The target was a UspA domain-containing protein from a gastropod. Its binding site lay across helices and adjoining loops, where acidic side chains and histidines accompanied a small nonpolar patch.

Target sequence: MAEQRNVIVAMDGSDHSNYALDWYCNNVHREGDHVVLVYVPELNDLLHSSQMEQLEEQERIKQDLEAFAEILRHHGLGGKVKSIMASKPGEGILKAAEDEHGCMIFVGNRGKGLLRRTFMGSVSDYVVHHSHIPVFVCKHPNKHIPHHD

Starting antibody Fv: VH: DVQLQESGPSLVKPSQTLSLTCSVTGDTRRVKSVSWIRKFPGNRLEYMGFVSRDGDTYYNPSLKSRISITRDTSKNQYYLDLNSVTTEDTATYYCANNNFDYWGQGTLVTVSA VL: DIVLTQSPATLSVTPGNSVSLSCRASQSVLSYLHWYQQKSHESPRLLIKYATIPESGIPSRFSGSGSGTDFTLSINSVETEDFGMYFCQQILRRPYTFGGGTKLEIK

This is the structural model for those sequences.
Amino acid sequence: MAEQRNVIVAMDGSDHSNYALDWYCNNVHREGDHVVLVYVPELNDLLHSSQMEQLEEQERIKQDLEAFAEILRHHGLGGKVKSIMASKPGEGILKAAEDEHGCMIFVGNRGKGLLRRTFMGSVSDYVVHHSHIPVFVCKHPNKHIPHHD
Amino acid sequence: DVQLQESGPSLVKPSQTLSLTCSVTGDTRRVKSVSWIRKFPGNRLEYMGFVSRDGDTYYNPSLKSRISITRDTSKNQYYLDLNSVTTEDTATYYCANNNFDYWGQGTLVTVSA
Amino acid sequence: DIVLTQSPATLSVTPGNSVSLSCRASQSVLSYLHWYQQKSHESPRLLIKYATIPESGIPSRFSGSGSGTDFTLSINSVETEDFGMYFCQQILRRPYTFGGGTKLEIK
């Protein structure tokens, strides 16, 4: 089949999401894949801000999207960057996968959230449980674990 | 399984054009663009620019209109031309893959009268 | 251009001891920072990509941390083959600038 694979990669600029993209590139990638980097900005930052703060946040989101496009170029990948506004990042990722007719989803085991005490972040957990397509949860190698002193 | 190698003259006179070639061998499909980087005496590294296999280019504004980066995809070769060189262009020149995981060995180019 | 400032410029260490090398960016580069080792007469060797991800084949004594503007390369139990130059590079915005380097030398 000459049809293009549409690959979904959740991206938030963290080392965990960068690890997931790198893992896809090294282990799954095929020439001709269309890679969609999906960014779900945090909605709370917009709901509680002044008009000036909303403009600043919109500019920050734009800069993040530009950065993610540059990262596609570094990996030599064809595709695009997509942002989705959603109350939960996992829901946004699944919606993007449906919109883009994705055949697989790559997520990191953590993101920018505060779930440092769990082995799997809430975003990856939600995506795994609700996805109708294969999900790859890519585990970043262990960082230094705090001492119990 | 990807190798990059720089070649070209080691000595160039001021006001001439410095021309270098980066030859890519091995699994050449993994090289989607080639960057040129130079290291000056004193260990300062400067990113010069890139060309993609599709012909898209970027040139560091610090080099203005002096730089040209081209390629011949049938030969898997990438070319650096730097015009109107001065002694300040004396450096070791490297080519590198798009994600900077593969580098050539480097070639020292001296600009001297 | 995003300026990367590496410190210290030179770091003298006895083999077996651990060290940390600093790289500071003039503006946020998120996690888009690479670390390189360069020994005399060699090309740069990619050690750590995207701030924290070791390149394949890199010894586990090398690790990276940080995000935004402050980044650290750590080497646990330095070995004699580790002496040489270390550079950081940001890959967020063109031109993809490099730091001035840290020379790691035997004490």

Antibody residues are marked HC (heavy chain) or LC (light chain) and numbered sequentially along each chain; unmarked residues belong to the target. All structures and binding effects were predicted computationally, and none was measured. The starting Fv served as the first working design.

The first candidate combined LC Y50H and LC R93S. LC Y50 had rested against N18 and hydrogen-bonded to H75, while LC R93 had formed a salt bridge with E66. Owing to these mutations, the predicted complex weakened greatly. No reliable pose emerged, and the cost of the smaller ring could not be separated from that of the lost charge.

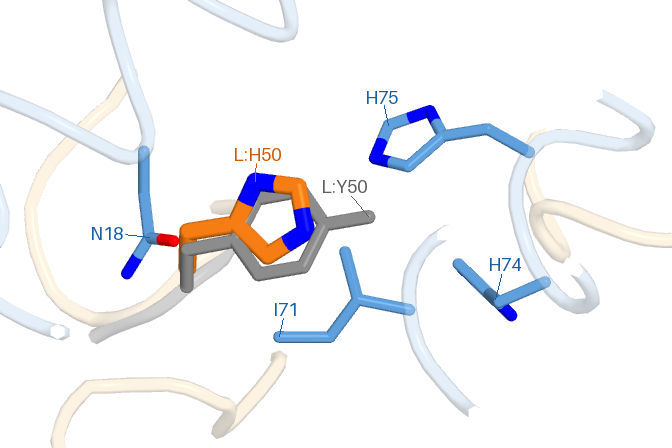
LC Y50H is shown with the old side chain in gray, the new in orange, and target residues N18, I71, H74 and H75 in blue. Here and below, any dashes link polar atoms that lie close in one sampled model; some don't hold up in repeat predictions, and the text doesn't count them.

LC Y50A and LC R93D replaced the same partners of N18, H75 and E66. This variant's predicted affinity was far lower than the working design's. Its placement was uncertain, but alanine lacked the ring and hydroxyl, and aspartate may have been repelled by E66.

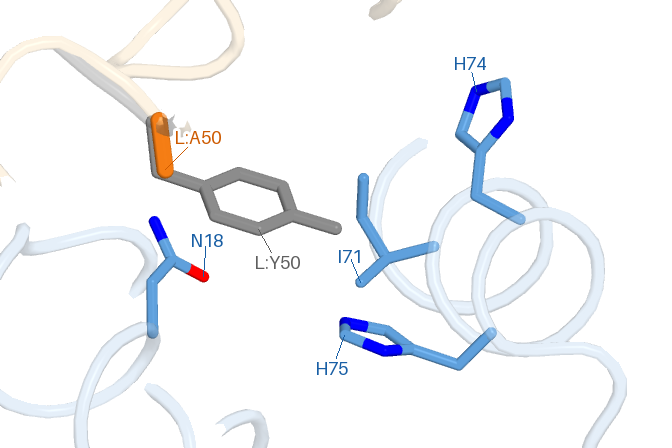
LC Y50A is overlaid on the earlier pose, beside N18, I71, H74 and H75.

HC N98V replaced an asparagine hydrogen-bonded to the H74 backbone, and the accompanying LC S31Y enlarged a serine that grazed G13, S14, D15 and N18. In their presence, modelled binding appeared greatly diminished. No dependable contacts were obtained; either the missing amide or crowding by tyrosine could have been responsible.

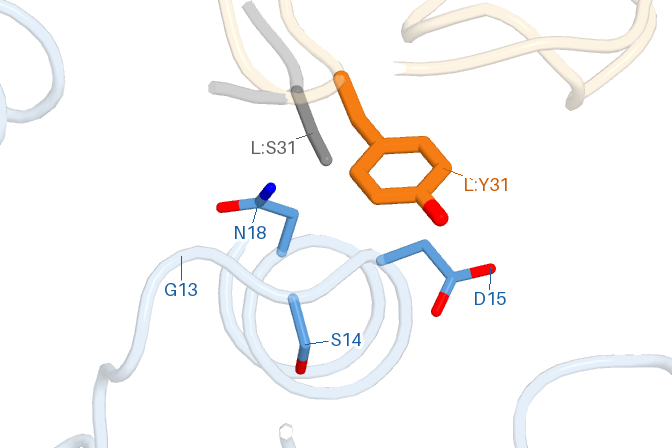
LC S31Y is shown with G13, S14, D15 and N18.

LC Y50G removed the ring beside N18 and H75, while LC I53Q replaced an isoleucine lying against N18, Y19 and H140. With this pair, predicted binding weakened sharply. The pose was unresolved, plausibly because both mutations stripped packing surface from CDR-L2.

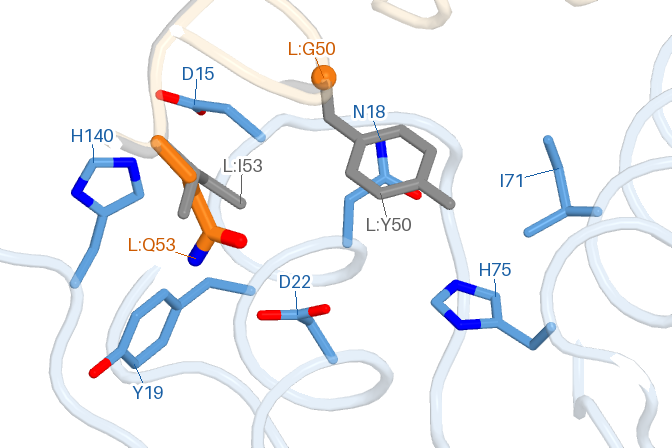
LC Y50G and LC I53Q are overlaid on the earlier pose, near N18, Y19, H75 and H140.

The next candidate paired LC T52R with LC R93K. The threonine had hydrogen-bonded to D15 and H140 and touched K143, and the original arginine had paired with E66. The computed effect on binding was strongly detrimental, leaving no trustworthy pose. The new arginine may have fitted poorly near K143, or lysine's charge alone may not have sufficed at LC 93.

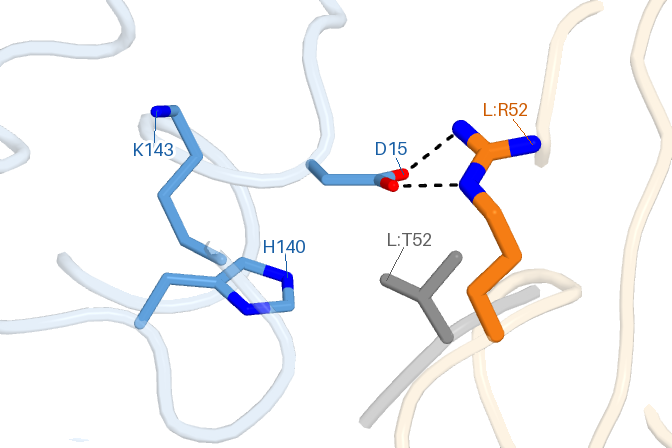
LC T52R is shown with D15, H140 and K143.

LC T52I and LC I53W altered adjacent residues that together contacted D15, N18, Y19, H140 and K143. Owing to the pair, the modelled complex weakened severely. Its geometry was unclear, although loss of the threonine hydroxyl and the bulk of tryptophan were both plausible causes.

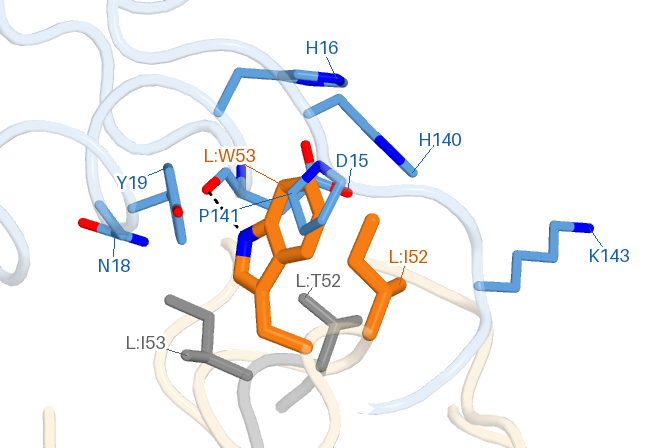
LC T52I and LC I53W are shown near D15, N18, Y19 and H140.

LC R93V changed only the salt-bridge partner of E66. Predicted affinity seemed far lower than that of the working design. Although no pose could be assigned with confidence, this single mutation suggested that a short, branched hydrocarbon could not replace arginine's reach and polar head.

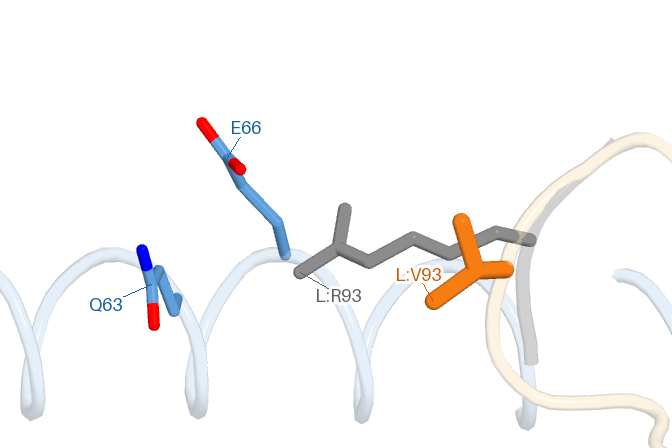
LC R93V is shown with Q63 and E66.

LC R93L substituted a longer nonpolar side chain for the same arginine opposite E66. In its presence, computed binding appeared greatly diminished. The pose was again uncertain, and leucine's extra length apparently did not compensate for the missing guanidinium group.

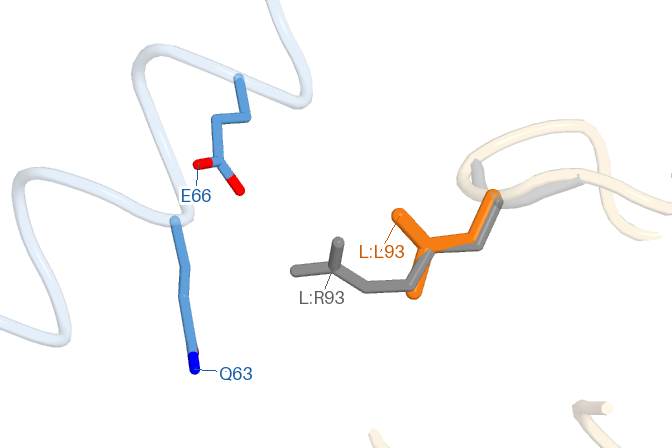
LC R93L is overlaid on the earlier pose, beside Q63 and E66.

LC L30A and LC S31V changed lightly engaged residues, the leucine brushing G13 and D64 and the serine skimming G13 to D15 and N18. With these mutations, predicted binding weakened. Alanine only grazed G13. Valine settled against S14, D15 and N18, but LC T52 lost its hydrogen bond to D15 and LC I53 its packing against H140, suggesting that the new contacts came at the expense of CDR-L2.

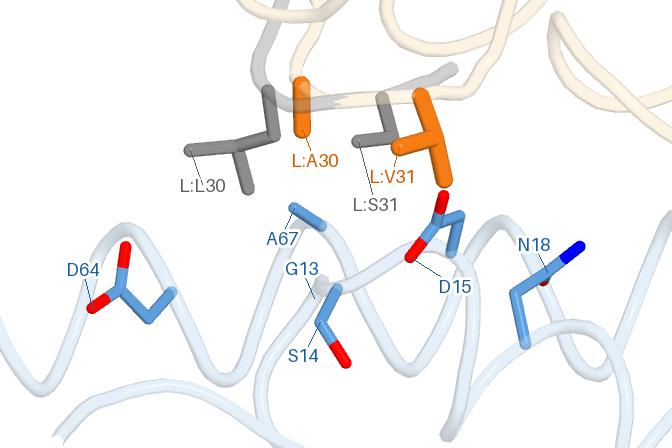
LC L30A and LC S31V are shown near G13, S14, D15, N18 and D64.

HC N98R was combined with LC R94Y. The asparagine had bonded to the H74 backbone, and LC R94 had formed a salt bridge with E70 while lying near the like-charged R73. The predicted effect on binding was severely detrimental, and no clear pose remained. Losing either polar interaction may have outweighed any relief of repulsion from R73.

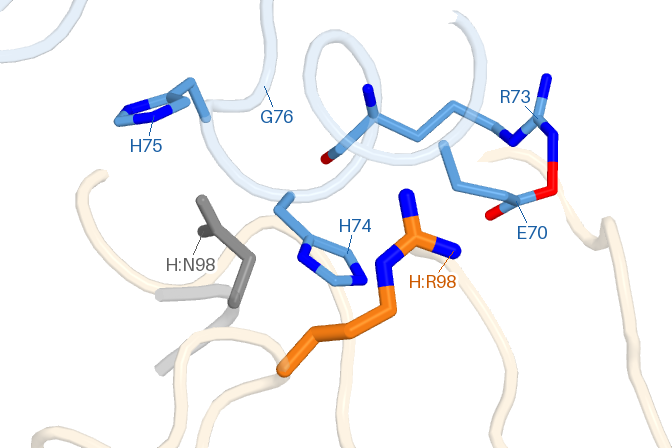
HC N98R is shown with E70, R73, H74, H75 and G76.

LC I91F replaced an isoleucine that lay against H74 and hydrogen-bonded to it through its own backbone. Owing to this mutation, the predicted complex weakened greatly. The new contacts could not be established, but the rigid ring may have been too large for the space beside H74.

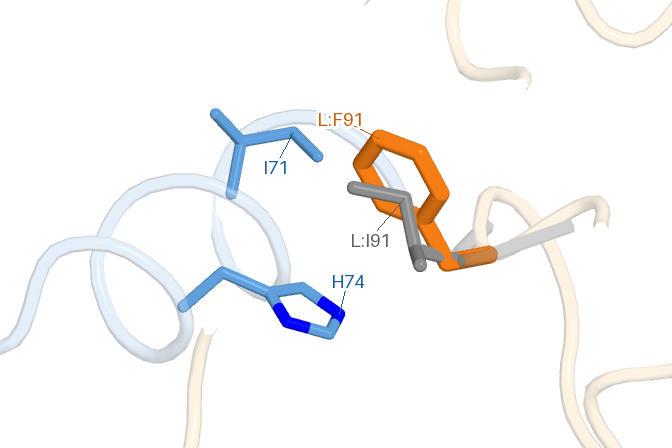
LC I91F is shown with I71 and H74.

LC T52Y and LC I91K replaced, respectively, the threonine bonded to D15 and H140 and the isoleucine against H74. The variant's computed affinity seemed far below that of the working design. No credible pose was found, possibly because one or both positions could not accommodate a longer side chain.

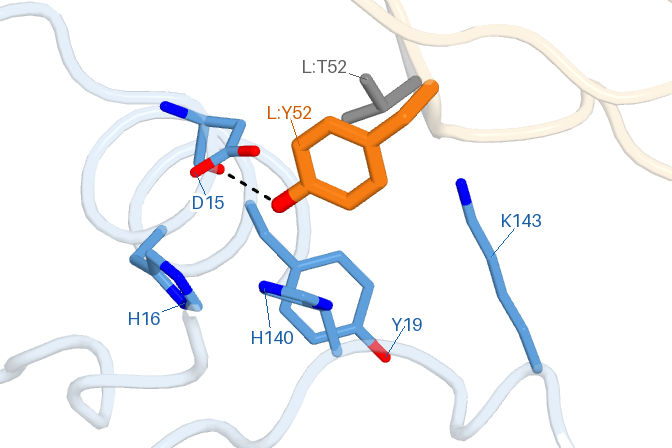
LC T52Y is shown with D15, H16, Y19, H140 and K143.

LC L30Y changed only the leucine that had brushed G13 and D64. In its presence, modelled binding appeared enhanced, and this candidate became the working design. Tyrosine lay against D64 and hydrogen-bonded to it, probably because the ring carried a hydroxyl within reach of an acidic residue that leucine could not engage.

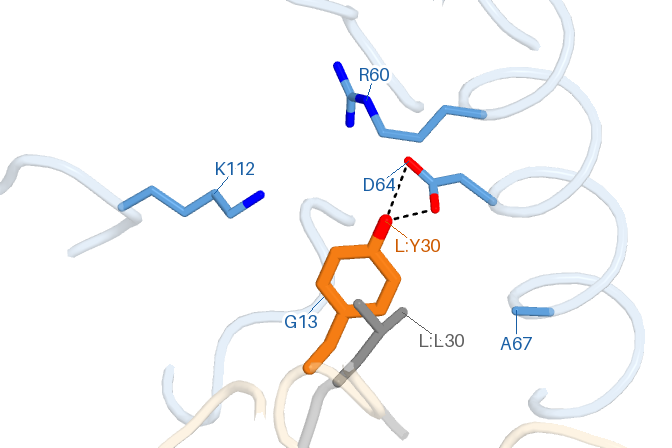
LC L30Y is shown with G13, R60, D64, A67 and K112.

LC T52H and LC R93L were then introduced together. In the working design, the threonine still bonded to D15 and H140, whereas the arginine now rested against Q63. With these mutations, predicted binding weakened sharply, and the pose became unreliable. The earlier result for LC R93L suggested that leucine could account for this, leaving the role of histidine unknown.

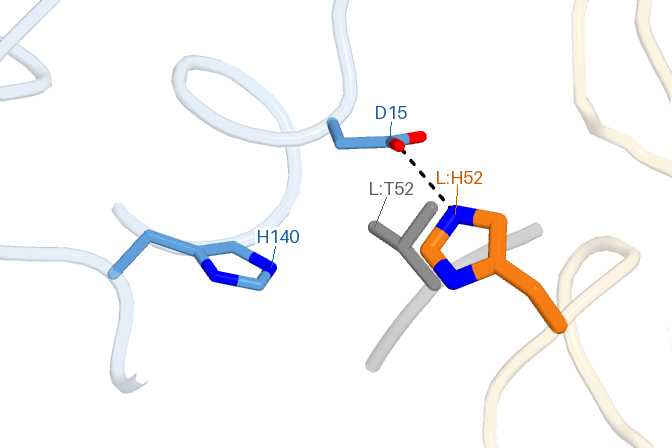
LC T52H is shown with D15 and H140.

HC S52T was paired with LC Y96W. The serine had made no persistent target contact, while the tyrosine had hydrogen-bonded to E70 and R73 and leaned on H74. The computed effect on binding was favorable, and both mutations were carried forward. Tryptophan kept the H74 packing without those hydrogen bonds, and the pose shifted. HC S33 exchanged a hydrogen bond to R73 for one to the H74 backbone, and HC K32 left G76 and its E31 salt bridge to lie against C25 and H75. A better overall fit may have explained the gain, which could not be assigned to either mutation.

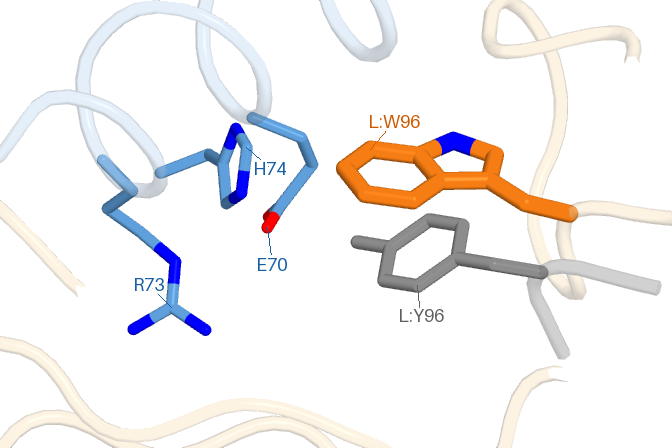
LC Y96W is shown with E70, R73 and H74.

HC S33Y and LC Y32F replaced a serine bonded to H74 and a tyrosine that lay among G13, N18, F68 and I71 and bonded to N18. Owing to the pair, the predicted complex strengthened, and both were retained. HC Y33 packed against R73 and hydrogen-bonded to H74, while LC F32 kept the ring contacts without the bond to N18. As the pose shifted, HC N98 gained hydrogen bonds with H74, HC K32 returned from C25 and H75 to G76, and HC F50 lost its H74 packing. The added ring and the less polar contact with F68 and I71 were both plausible contributors, but neither was tested alone.

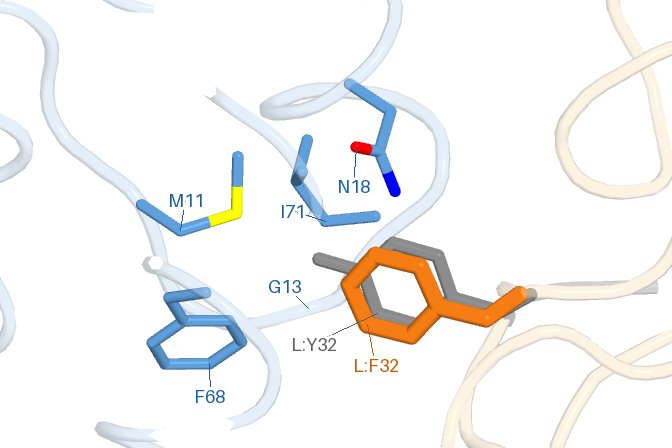
LC Y32F is shown with M11, G13, N18, F68 and I71.

The best design overall therefore carried HC S33Y, HC S52T, LC L30Y, LC Y32F and LC Y96W. It was predicted to bind far better than the starting Fv, through a confidently modelled interface.

Final sequence: VH: DVQLQESGPSLVKPSQTLSLTCSVTGDTRRVKYVSWIRKFPGNRLEYMGFVTRDGDTYYNPSLKSRISITRDTSKNQYYLDLNSVTTEDTATYYCANNNFDYWGQGTLVTVSA VL: DIVLTQSPATLSVTPGNSVSLSCRASQSVYSFLHWYQQKSHESPRLLIKYATIPESGIPSRFSGSGSGTDFTLSINSVETEDFGMYFCQQILRRPWTFGGGTKLEIK

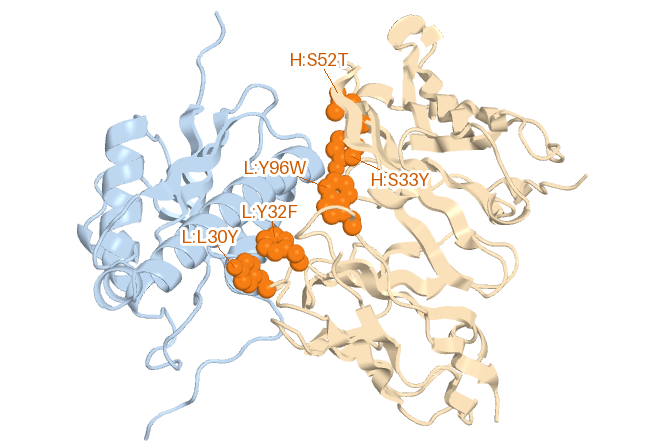
The final complex is shown with the target in pale blue, the antibody in pale orange, and side chains differing from the start as orange spheres.

Taken together, the predictions favored a binder that surrounded H74 and its neighbors with aromatic and hydrogen-bonding groups, supplied by HC Y33, HC F50, HC N98, HC F100 and LC W96. They also favored a ring at LC 32 against F68 and I71, tyrosine at LC 50 between N18 and H75, a small hydroxyl-bearing residue at LC 52 for D15 and H140, and isoleucine at LC 53 and LC 91. The acidic D22, D64 and E70 were met by the positive charges of LC K49, LC R93 and LC R94, respectively. Tyrosine at LC 30, reaching D64, was the only gain traced to a single mutation.

The predictions most clearly disfavored valine or leucine at LC 93 and phenylalanine at LC 91. Shrinking LC Y50, enlarging LC S31 or LC T52, and replacing LC I53, LC R94 or HC N98 also fared poorly, although only as parts of paired mutations. Overall, the models favored preserving the CDR-L2 contacts and CDR-L3 arginines while adding aromatic side chains that could both pack and hydrogen-bond near D64 and H74.